# Fitting a nanobody to a sigma-70 region 4 protein

How do you grip helices on which greasy, polar and charged side chains lie close together? Covering nonpolar surface pays, but any polar group buried along with it needs a partner to replace water. That is the problem posed by our target, an RNA polymerase sigma-70 region 4 domain-containing protein from Bacillaceae. Every structure and outcome here is computed, not measured.

Target sequence: MTALEMLVKQTEYEVKTLDMILRLKRERKSLEDIAKEVGVSTTEVRIARPKGLERAKERLERYKRGLN

Starting nanobody: EVQLQASGGGFVQPGGSLRLSCAASGYTSSIYLVGWFRQAPGKEREFVSAIFLRGRGTTYYADSVKGRFTISRDNSKNTVYLQMNSLRAEDTATYYCAPTSENTYFTDASEYDYWGQGTQVTVSS

Predicted complex (target, then binder):
């Protein structure tokens, strides 16, 4: 696996994770419950924002174009 | 600001081993990945290894160290390790660890947020 392929894979995980966190926040679940369900820290849940998801999607698209 | 401090360097014979530590101080929850780089006198800073802290602990190695070096983290501490085995004279360098706050071109030193003091590794016959 190349460095770029790994970066794409890791950024896909980031997007999926942020999307899941933000959906569960809209369902008004606690930070602790979200962290446990998603498998991340409560800090990661707290700092997740819609703008962060948008930026991650933009990075993912950019990196995928590098794959050719 | 987050600071990473590399330690554990020393003097070792060829074929020997060392374990470097990269301890985080300050606010650490924003770190996405940690990279190890090294710099020998008169040379540019060279990528060695990286670990993704928010991912599934995925690791990546430069070809020159693959099979000899292992990057890991301690789940109970804010510490990343670089286990260096089968050391060679050409591994002699100052070793640095650095963080990023996002998934990025992790083999490129310019993509890293901050650089702390390095730790010297000297492999001499």
């Amino acid at each position: 696996m190349t460095a770029l392929e790994m970066l794409v894979k890791q950024t896909e995980y980031e997007v999926k994770t942020l999307d899941m966190i933000l959906r569960l926040k809209r369902e008004r679940k606690s930070l602790e419950d979200i962290a446990k369900e998603v498998g991340v820290s409560t800090t990661e849940v707290r700092i997740a924002r819609p703008k962060g998801l948008e930026r991650a999607k933009e990075r993912l698209e950019r990196y995928k174009r590098g794959l050719n | 600001e987050v600071q990473l401090q590399a330690s554990g360097g020393g003097f070792v014979q060829p074929g020997g081993s060392l374990r470097l530590s990269c301890a985080a101080s300050g606010y650490t929850s924003s770190i996405y990945l940690v990279g190890w780089f090294r710099q020998a006198p008169g040379k540019e800073r060279e990528f060695v290894s990286a670990i993704f802290l928010r991912g599934r602990g995925t690791t990546y190695y430069a070809d020159s160290v693959k099979g000899r070096f292992t990057i890991s983290r301690d789940n109970s501490k804010n510490t990343v390790y670089l286990q260096m085995n089968s050391l060679r004279a050409e591994d002699t360098a100052t070793y640095y660890c650095a963080p990023t706050s996002e998934n990025t071109y992790f083999t490129d030193a310019s993509e890293y947020d901050y650089w702390g003091q390095g730790t010297q590794v000297t492999v001499s016959s």

Numbering runs sequentially along each chain, without an antibody scheme. All mutations are in the binder, and each mutant is built from and compared with the baseline, the best design so far.

## T104I and Y105R

What happens when CDR3 gains an isoleucine and trades a ring for a positive charge?

Result: The calculation strongly disfavors this mutant, and no reliable pose emerges. Binder T104 only grazes target L7 and Y63, whereas Y105 packs against them. Arginine probably suits that nonpolar patch poorly, though either mutation could be responsible.

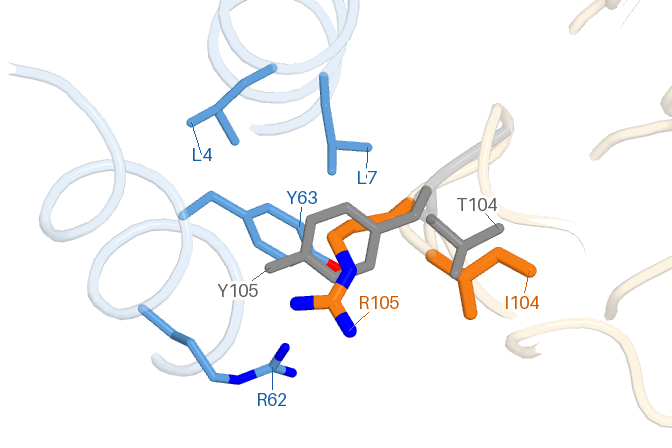
T104I and Y105R near target L7 and Y63, with old side chains gray, new ones orange and target residues blue. Each close-up shows one of several predicted models, with close polar atoms joined by dashes; a bond that most other predictions lack is treated as absent in the text.

## R54F and G55P

What do a phenyl ring and a rigid proline do in CDR2?

Result: The predicted effect is positive, and both mutations enter the baseline. Where R54 rested against target E44, F54 also reaches T17, L18 and V40, and its backbone hydrogen-bonds to Q10. G55 only brushed target Y13, but P55 lies against Q10, Y13, E14 and T17.

Binder R56 gains hydrogen bonds to target Q10 and Y13, while binder Y32 loses one to target E14, and binder T58 and N103 lose theirs to target Q10. Broader packing and a stiffer loop plausibly outweigh the losses.

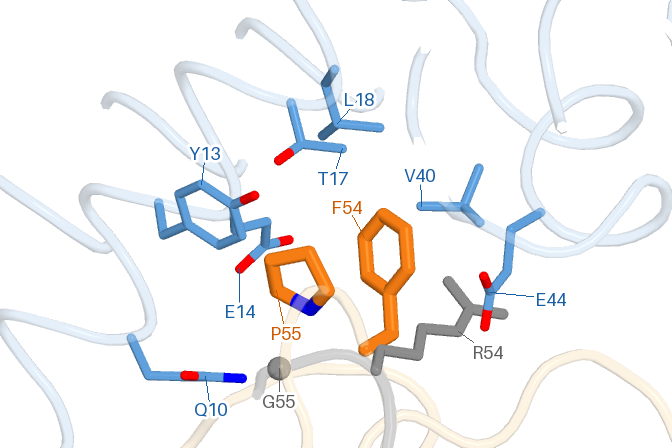
R54F and G55P beside target Q10, Y13, E14, T17, L18, V40 and E44.

## F52Y and F54Y

Does a hydroxyl on each of these CDR2 rings matter?

Result: The mutant ranks far lower, with no dependable pose. In the baseline, F52 covers target M6 and Q10, and F54 meets target L18 and V40. Either hydroxyl might be crowded or buried without a partner.

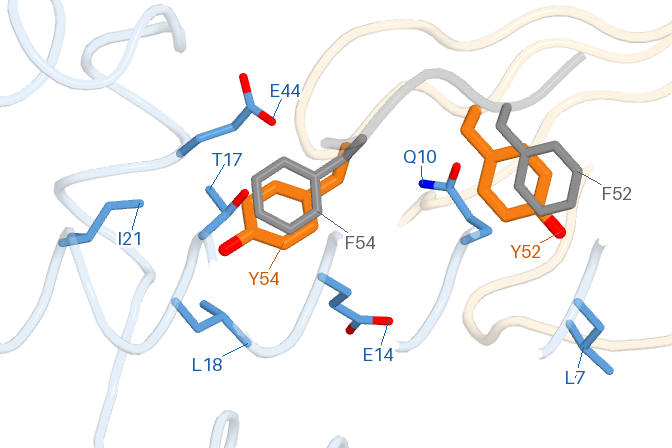
F52Y and F54Y near target L7, Q10, T17 and L18.

## F52E and L53N

How does a more polar CDR2 fare?

Result: A much weaker binder is expected, and its placement is uncertain. Binder L53 has no persistent target contact, so suspicion falls on replacing the ring over target M6 with a charge. Asparagine could also disturb the loop.

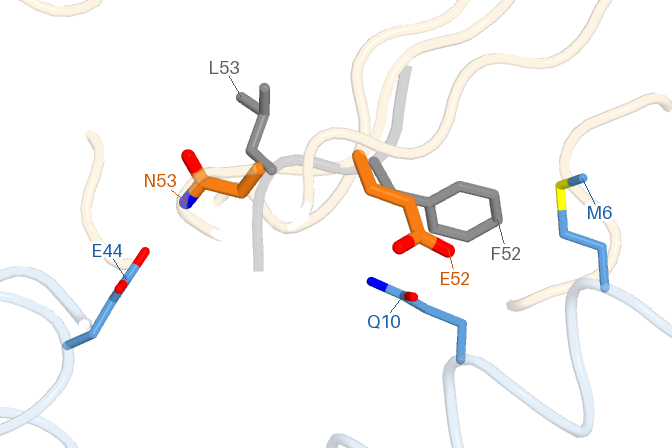
F52E and L53N laid onto the baseline pose, near target M6, Q10 and E44.

## P55L and R56M

What if CDR2 carries flexible, nonpolar side chains here?

Result: This mutant scores far below the baseline. L55 keeps much of proline's packing but exchanges target Q10 for E44. M56 still touches target Y13, without arginine's hydrogen bonds. Over in CDR3, N103 loses its hydrogen bonds to target E14 and R59, suggesting that the whole interface shifts.

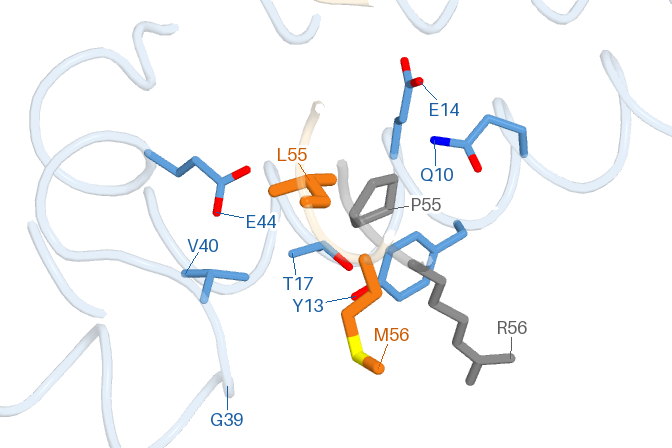
P55L and R56M near target Q10, Y13, E14, T17 and E44.

## R56G and T58V

Does CDR2 need its arginine and this threonine's hydroxyl?

Result: The ranking is essentially unchanged, so the baseline stays. G56 merely skims target Q10 and Y13, and binder F54 loses its backbone hydrogen bond to target Q10. V58 meets target M6 as threonine did. The arginine appears dispensable, unless valine compensates.

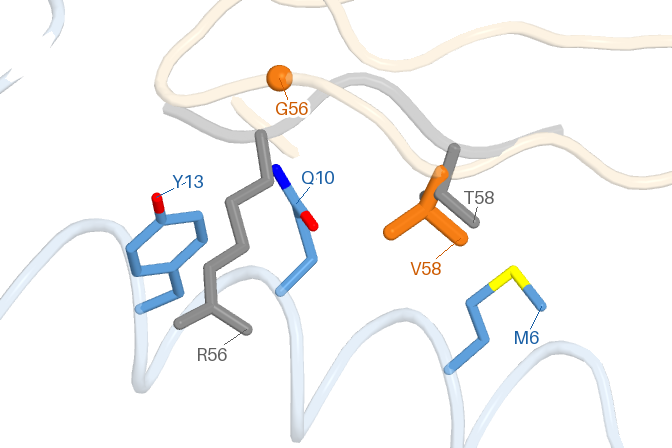
R56G and T58V near target M6, Q10 and Y13.

## R56E and N103Y

What follows from a charge reversal in CDR2 and a ring in CDR3?

Result: The predicted effect is strongly negative, leaving no trustworthy pose. Baseline N103 hydrogen-bonds to target E14 and, through backbone contacts, to R59 and Y63. Tyrosine may be too bulky for that network, although the new charge could contribute.

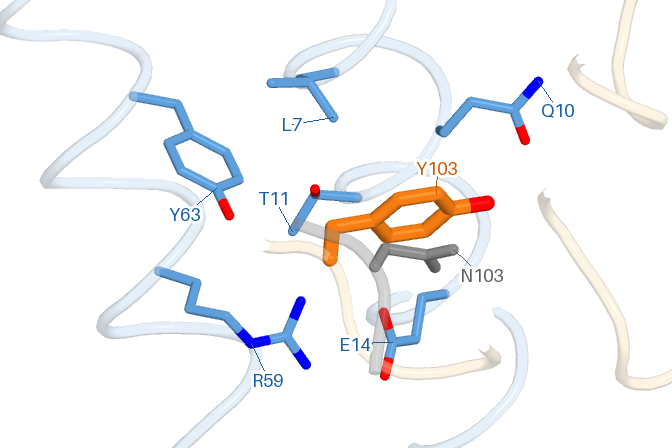
N103Y among target Q10, E14, R59 and Y63.

## R56Q and T107Y

How about a neutral amide in CDR2, with tyrosine further along CDR3?

Result: The calculation has no real preference, and neither mutation is kept. Q56 retains the backbone hydrogen bond to target Q10 and the packing on Y13, but no longer hydrogen-bonds to Y13. Y107 settles against target A3, which threonine scarcely reached. An added contact need not improve a design.

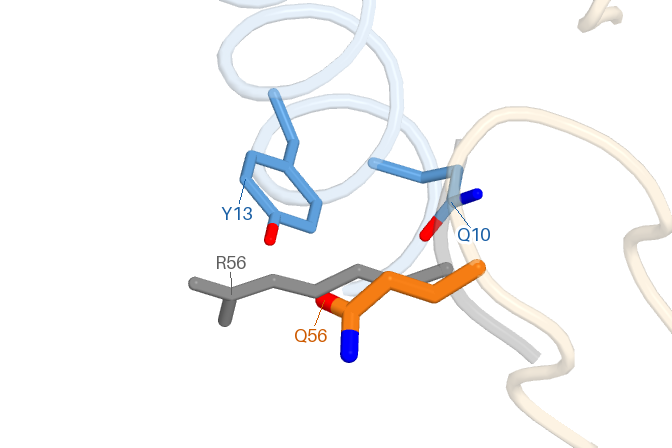
R56Q beside target Q10 and Y13.

## R56V and N103E

What does an acid in CDR3 do alongside valine in CDR2?

Result: The mutant is heavily disfavored by the calculation. V56 keeps its backbone hydrogen bond to target Q10 but leaves Y13. E103 touches target R59 and forms a salt bridge with R62, yet asparagine's hydrogen bonds are gone. Repulsion from target E14 may be why.

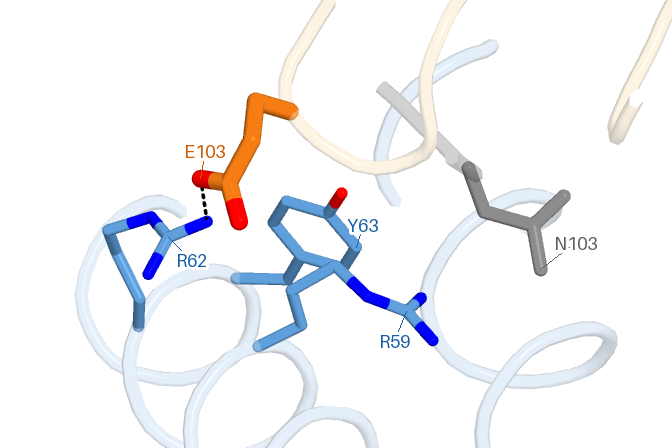
N103E near target R59, R62 and Y63, with the old binder laid onto the new pose.

## F54M and Y105F

Are conservative swaps in CDR2 and CDR3 interchangeable with the originals?

Result: Binding is predicted to be much weaker, and no pose is convincing. Methionine lacks the flat face F54 offers target L18 and V40. Phenylalanine removes the hydroxyl from the ring against target L7 and Y63. The baseline contacts do not reveal which matters.

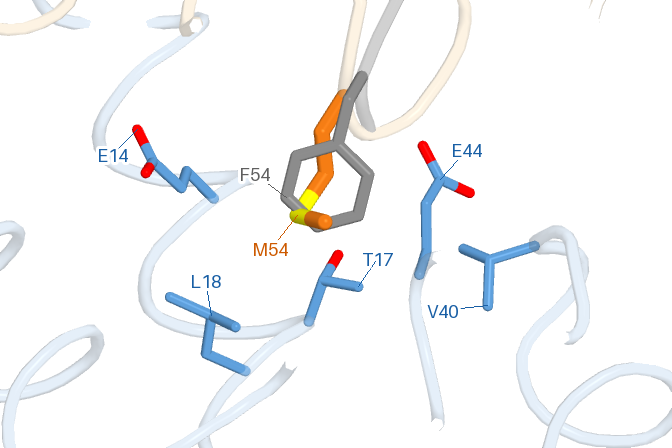
F54M near target T17, L18, V40 and E44.

## F54R and F106L

What if arginine returns to CDR2 while CDR3 takes a leucine?

Result: This pair ranks far lower and cannot be placed reliably. It removes the rings lying on target L18 and V40 and on target A3. The starting design docks with R54, so arginine alone is an incomplete explanation.

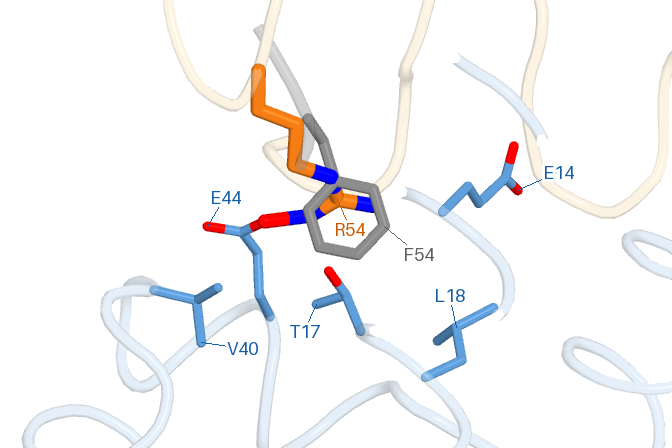
F54R near target T17, L18, V40 and E44.

## F52T and T104S

What comes of shrinking a side chain in both CDR2 and CDR3?

Result: The predicted effect is sharply negative, with the pose unresolved. Binder T104 hardly reaches the target, so the likelier cause is that T52 cannot cover target M6 and Q10 as phenylalanine does.

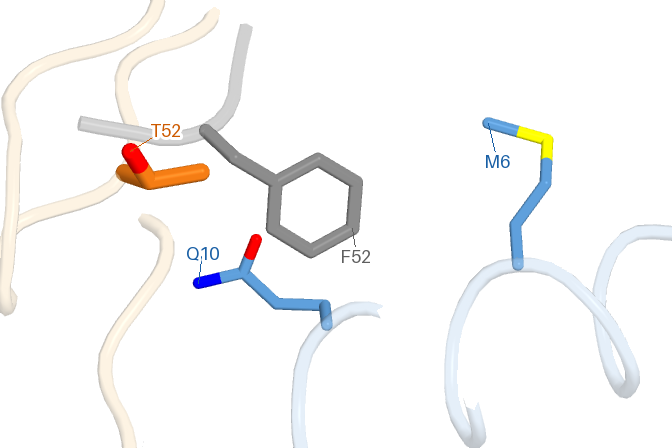
F52T beside target M6 and Q10.

## Y32R and Y105V

Can arginine in CDR1 and valine in CDR3 stand in for tyrosines?

Result: The mutant scores below the baseline. Y32 packs against target E14, but R32 ends up against target R59, placing like charges together. V105 loses touch with target L7 and Y63, and binder N103 gives up its hydrogen bonds to target E14 and R59. Repulsion and lost packing may both count.

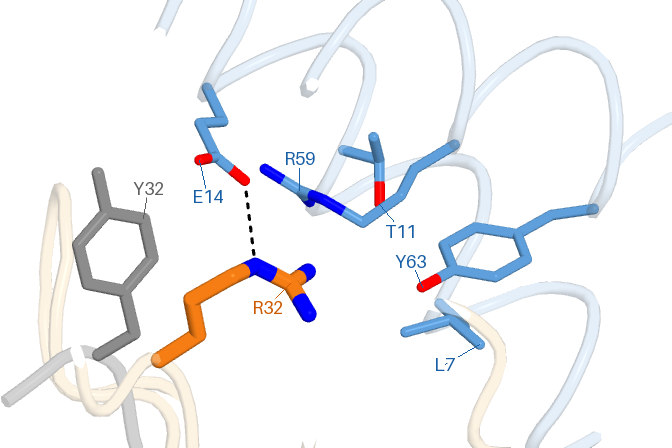
Y32R near target E14, R59 and Y63.

## S30N and F106M

How do an amide in CDR1 and methionine in CDR3 perform?

Result: We expect a much weaker binder. Position 30 stays marginal, grazing target R55 instead of E44 and I47. M106 extends beyond target A3 to M6 and L7. However, binder Y105 leaves target L7, and binder N103 loses its hydrogen bonds to target E14 and R59. Methionine may gain contacts at its neighbors' expense.

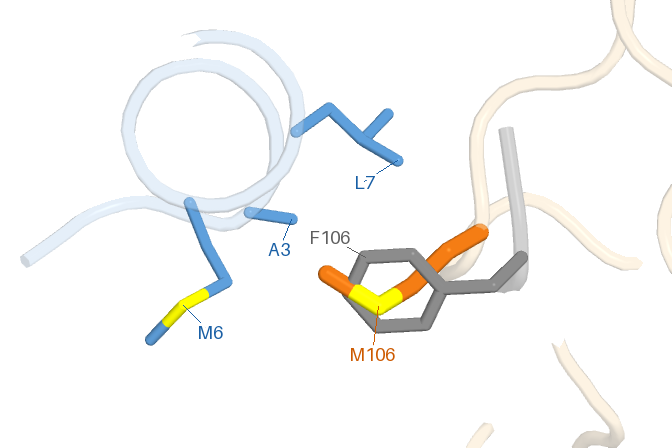
F106M against target A3, M6 and L7.

## S30L and E102Y

What if CDR1 gains a leucine and CDR3 swaps an acid for a ring?

Result: The mutant ranks about level, and the baseline is retained. L30 packs against target E44 and I47, which serine only approached. Y102 still rests on target R59 but forfeits glutamate's salt bridge. The effects may cancel, or both may be small.

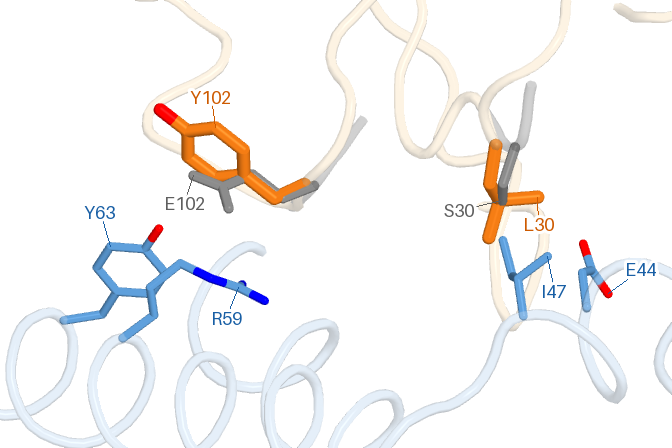
S30L and E102Y near target E44, I47 and R59.

## Y32L and Y105S

Will leucine and serine serve in place of these CDR1 and CDR3 tyrosines?

Result: The calculation disfavors them by a wide margin and finds no credible pose. The rings against target E14 and against L7 and Y63 both disappear. Serine is probably too small to cover the latter pair.

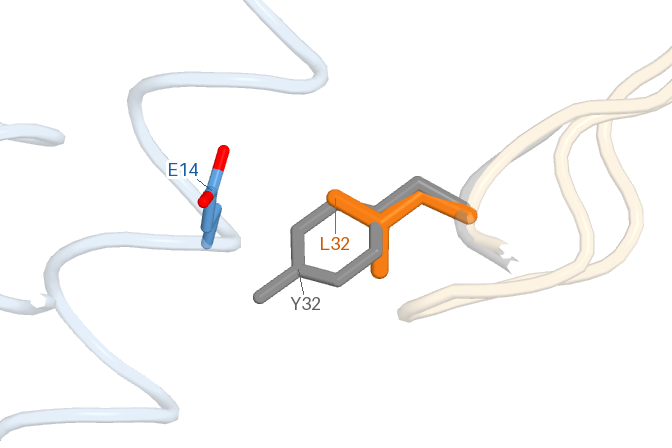
Y32L laid onto the baseline pose, beside target E14.

## F52M and T58R

What do longer, flexible side chains bring to CDR2?

Result: This mutant scores far below the baseline, without a settled pose. Both original residues contact target M6. Methionine may fit less snugly than a ring, and arginine could be repelled by nearby target K9.

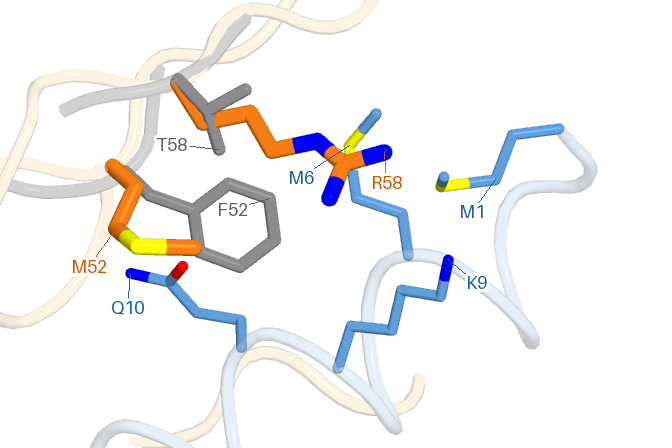
F52M and T58R laid onto the baseline pose, near target M6, K9 and Q10.

## F54G and P55E

How does CDR2 respond to a glycine and an acid?

Result: The predicted effect is severely negative, and no firm pose is found. Glycine removes the packing on target L18 and V40, while glutamate would put a like charge near target E14. Both probably loosen the loop.

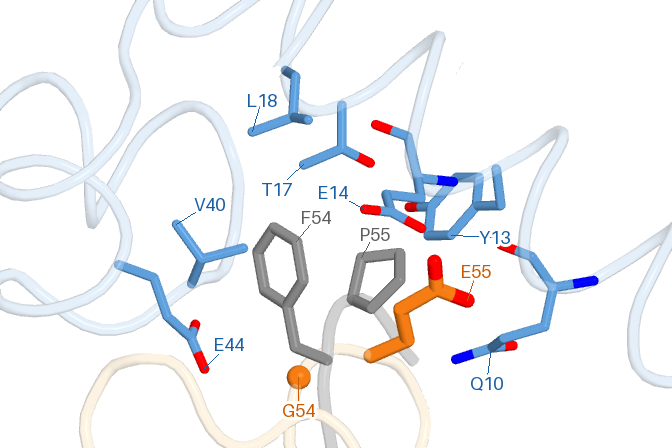
F54G and P55E laid onto the baseline pose, near target E14, T17, L18 and V40.

## R56P and T58M

What happens with another proline and a methionine in CDR2?

Result: The mutant is favored by the calculation and becomes the baseline. P56 gives up arginine's hydrogen bonds and only lightly touches target Y13, G39 and V40. M58 packs against target M6, as threonine did. The backbone hydrogen bond to target Q10 passes from binder F54 to P55. Contacts hardly explain the gain, which may reflect a stiffer loop or a better fit on M6.

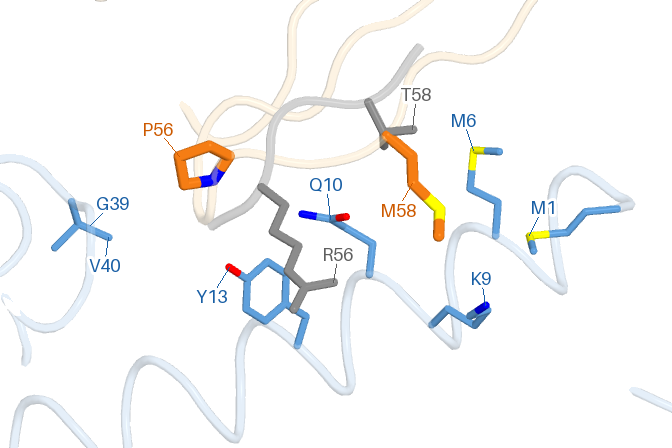
R56P and T58M near target M6, Q10, Y13, G39 and V40.

## What this target asks of a binder

The best design carries R54F, G55P, R56P and T58M. It ranks far higher than the start, and its interface is predicted with confidence.

Final sequence: EVQLQASGGGFVQPGGSLRLSCAASGYTSSIYLVGWFRQAPGKEREFVSAIFLFPPGMTYYADSVKGRFTISRDNSKNTVYLQMNSLRAEDTATYYCAPTSENTYFTDASEYDYWGQGTQVTVSS

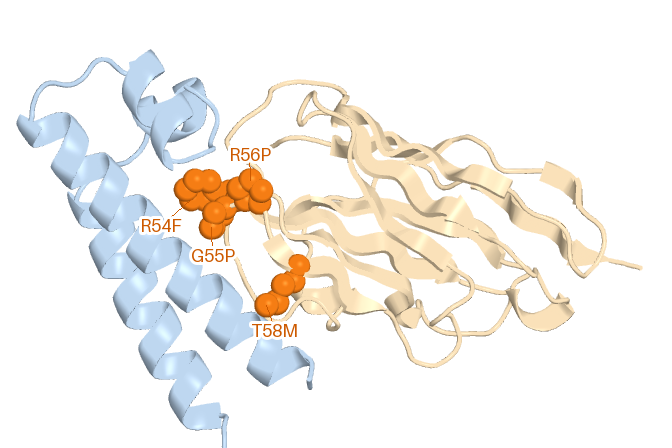
The final complex, with the target pale blue, the binder pale orange and side chains that differ from the start as orange spheres.

Because mutations come in pairs, preferences at single positions are inferences. In CDR2, the predictions favor nonpolar, rigid coverage: F52 over target M6 and Q10, F54 across T17, L18, V40 and E44, and P55 against Y13, E14 and T17. Binder position 56 is more permissive, with the best result from proline paired with M58.

In CDR3, they favor the small, neutral N103, hydrogen-bonded to target E14, R59 and Y63. Rings support it, with binder Y105 on target L7 and Y63, binder F106 on target A3, and binder Y32 of CDR1 on target E14. Framework Y60 covers target T2, A3 and M6. Salt bridges join binder K77 to target E44 and binder E102 to target R59, though the latter appears replaceable.

The predictions argue against replacing binder F52, F54, Y105 or F106, even conservatively, against bulk or charge at position 103, and against like charges beside target E14 or R59. Above all, they disfavor new contacts that come at the cost of the hydrogen bonds around binder N103.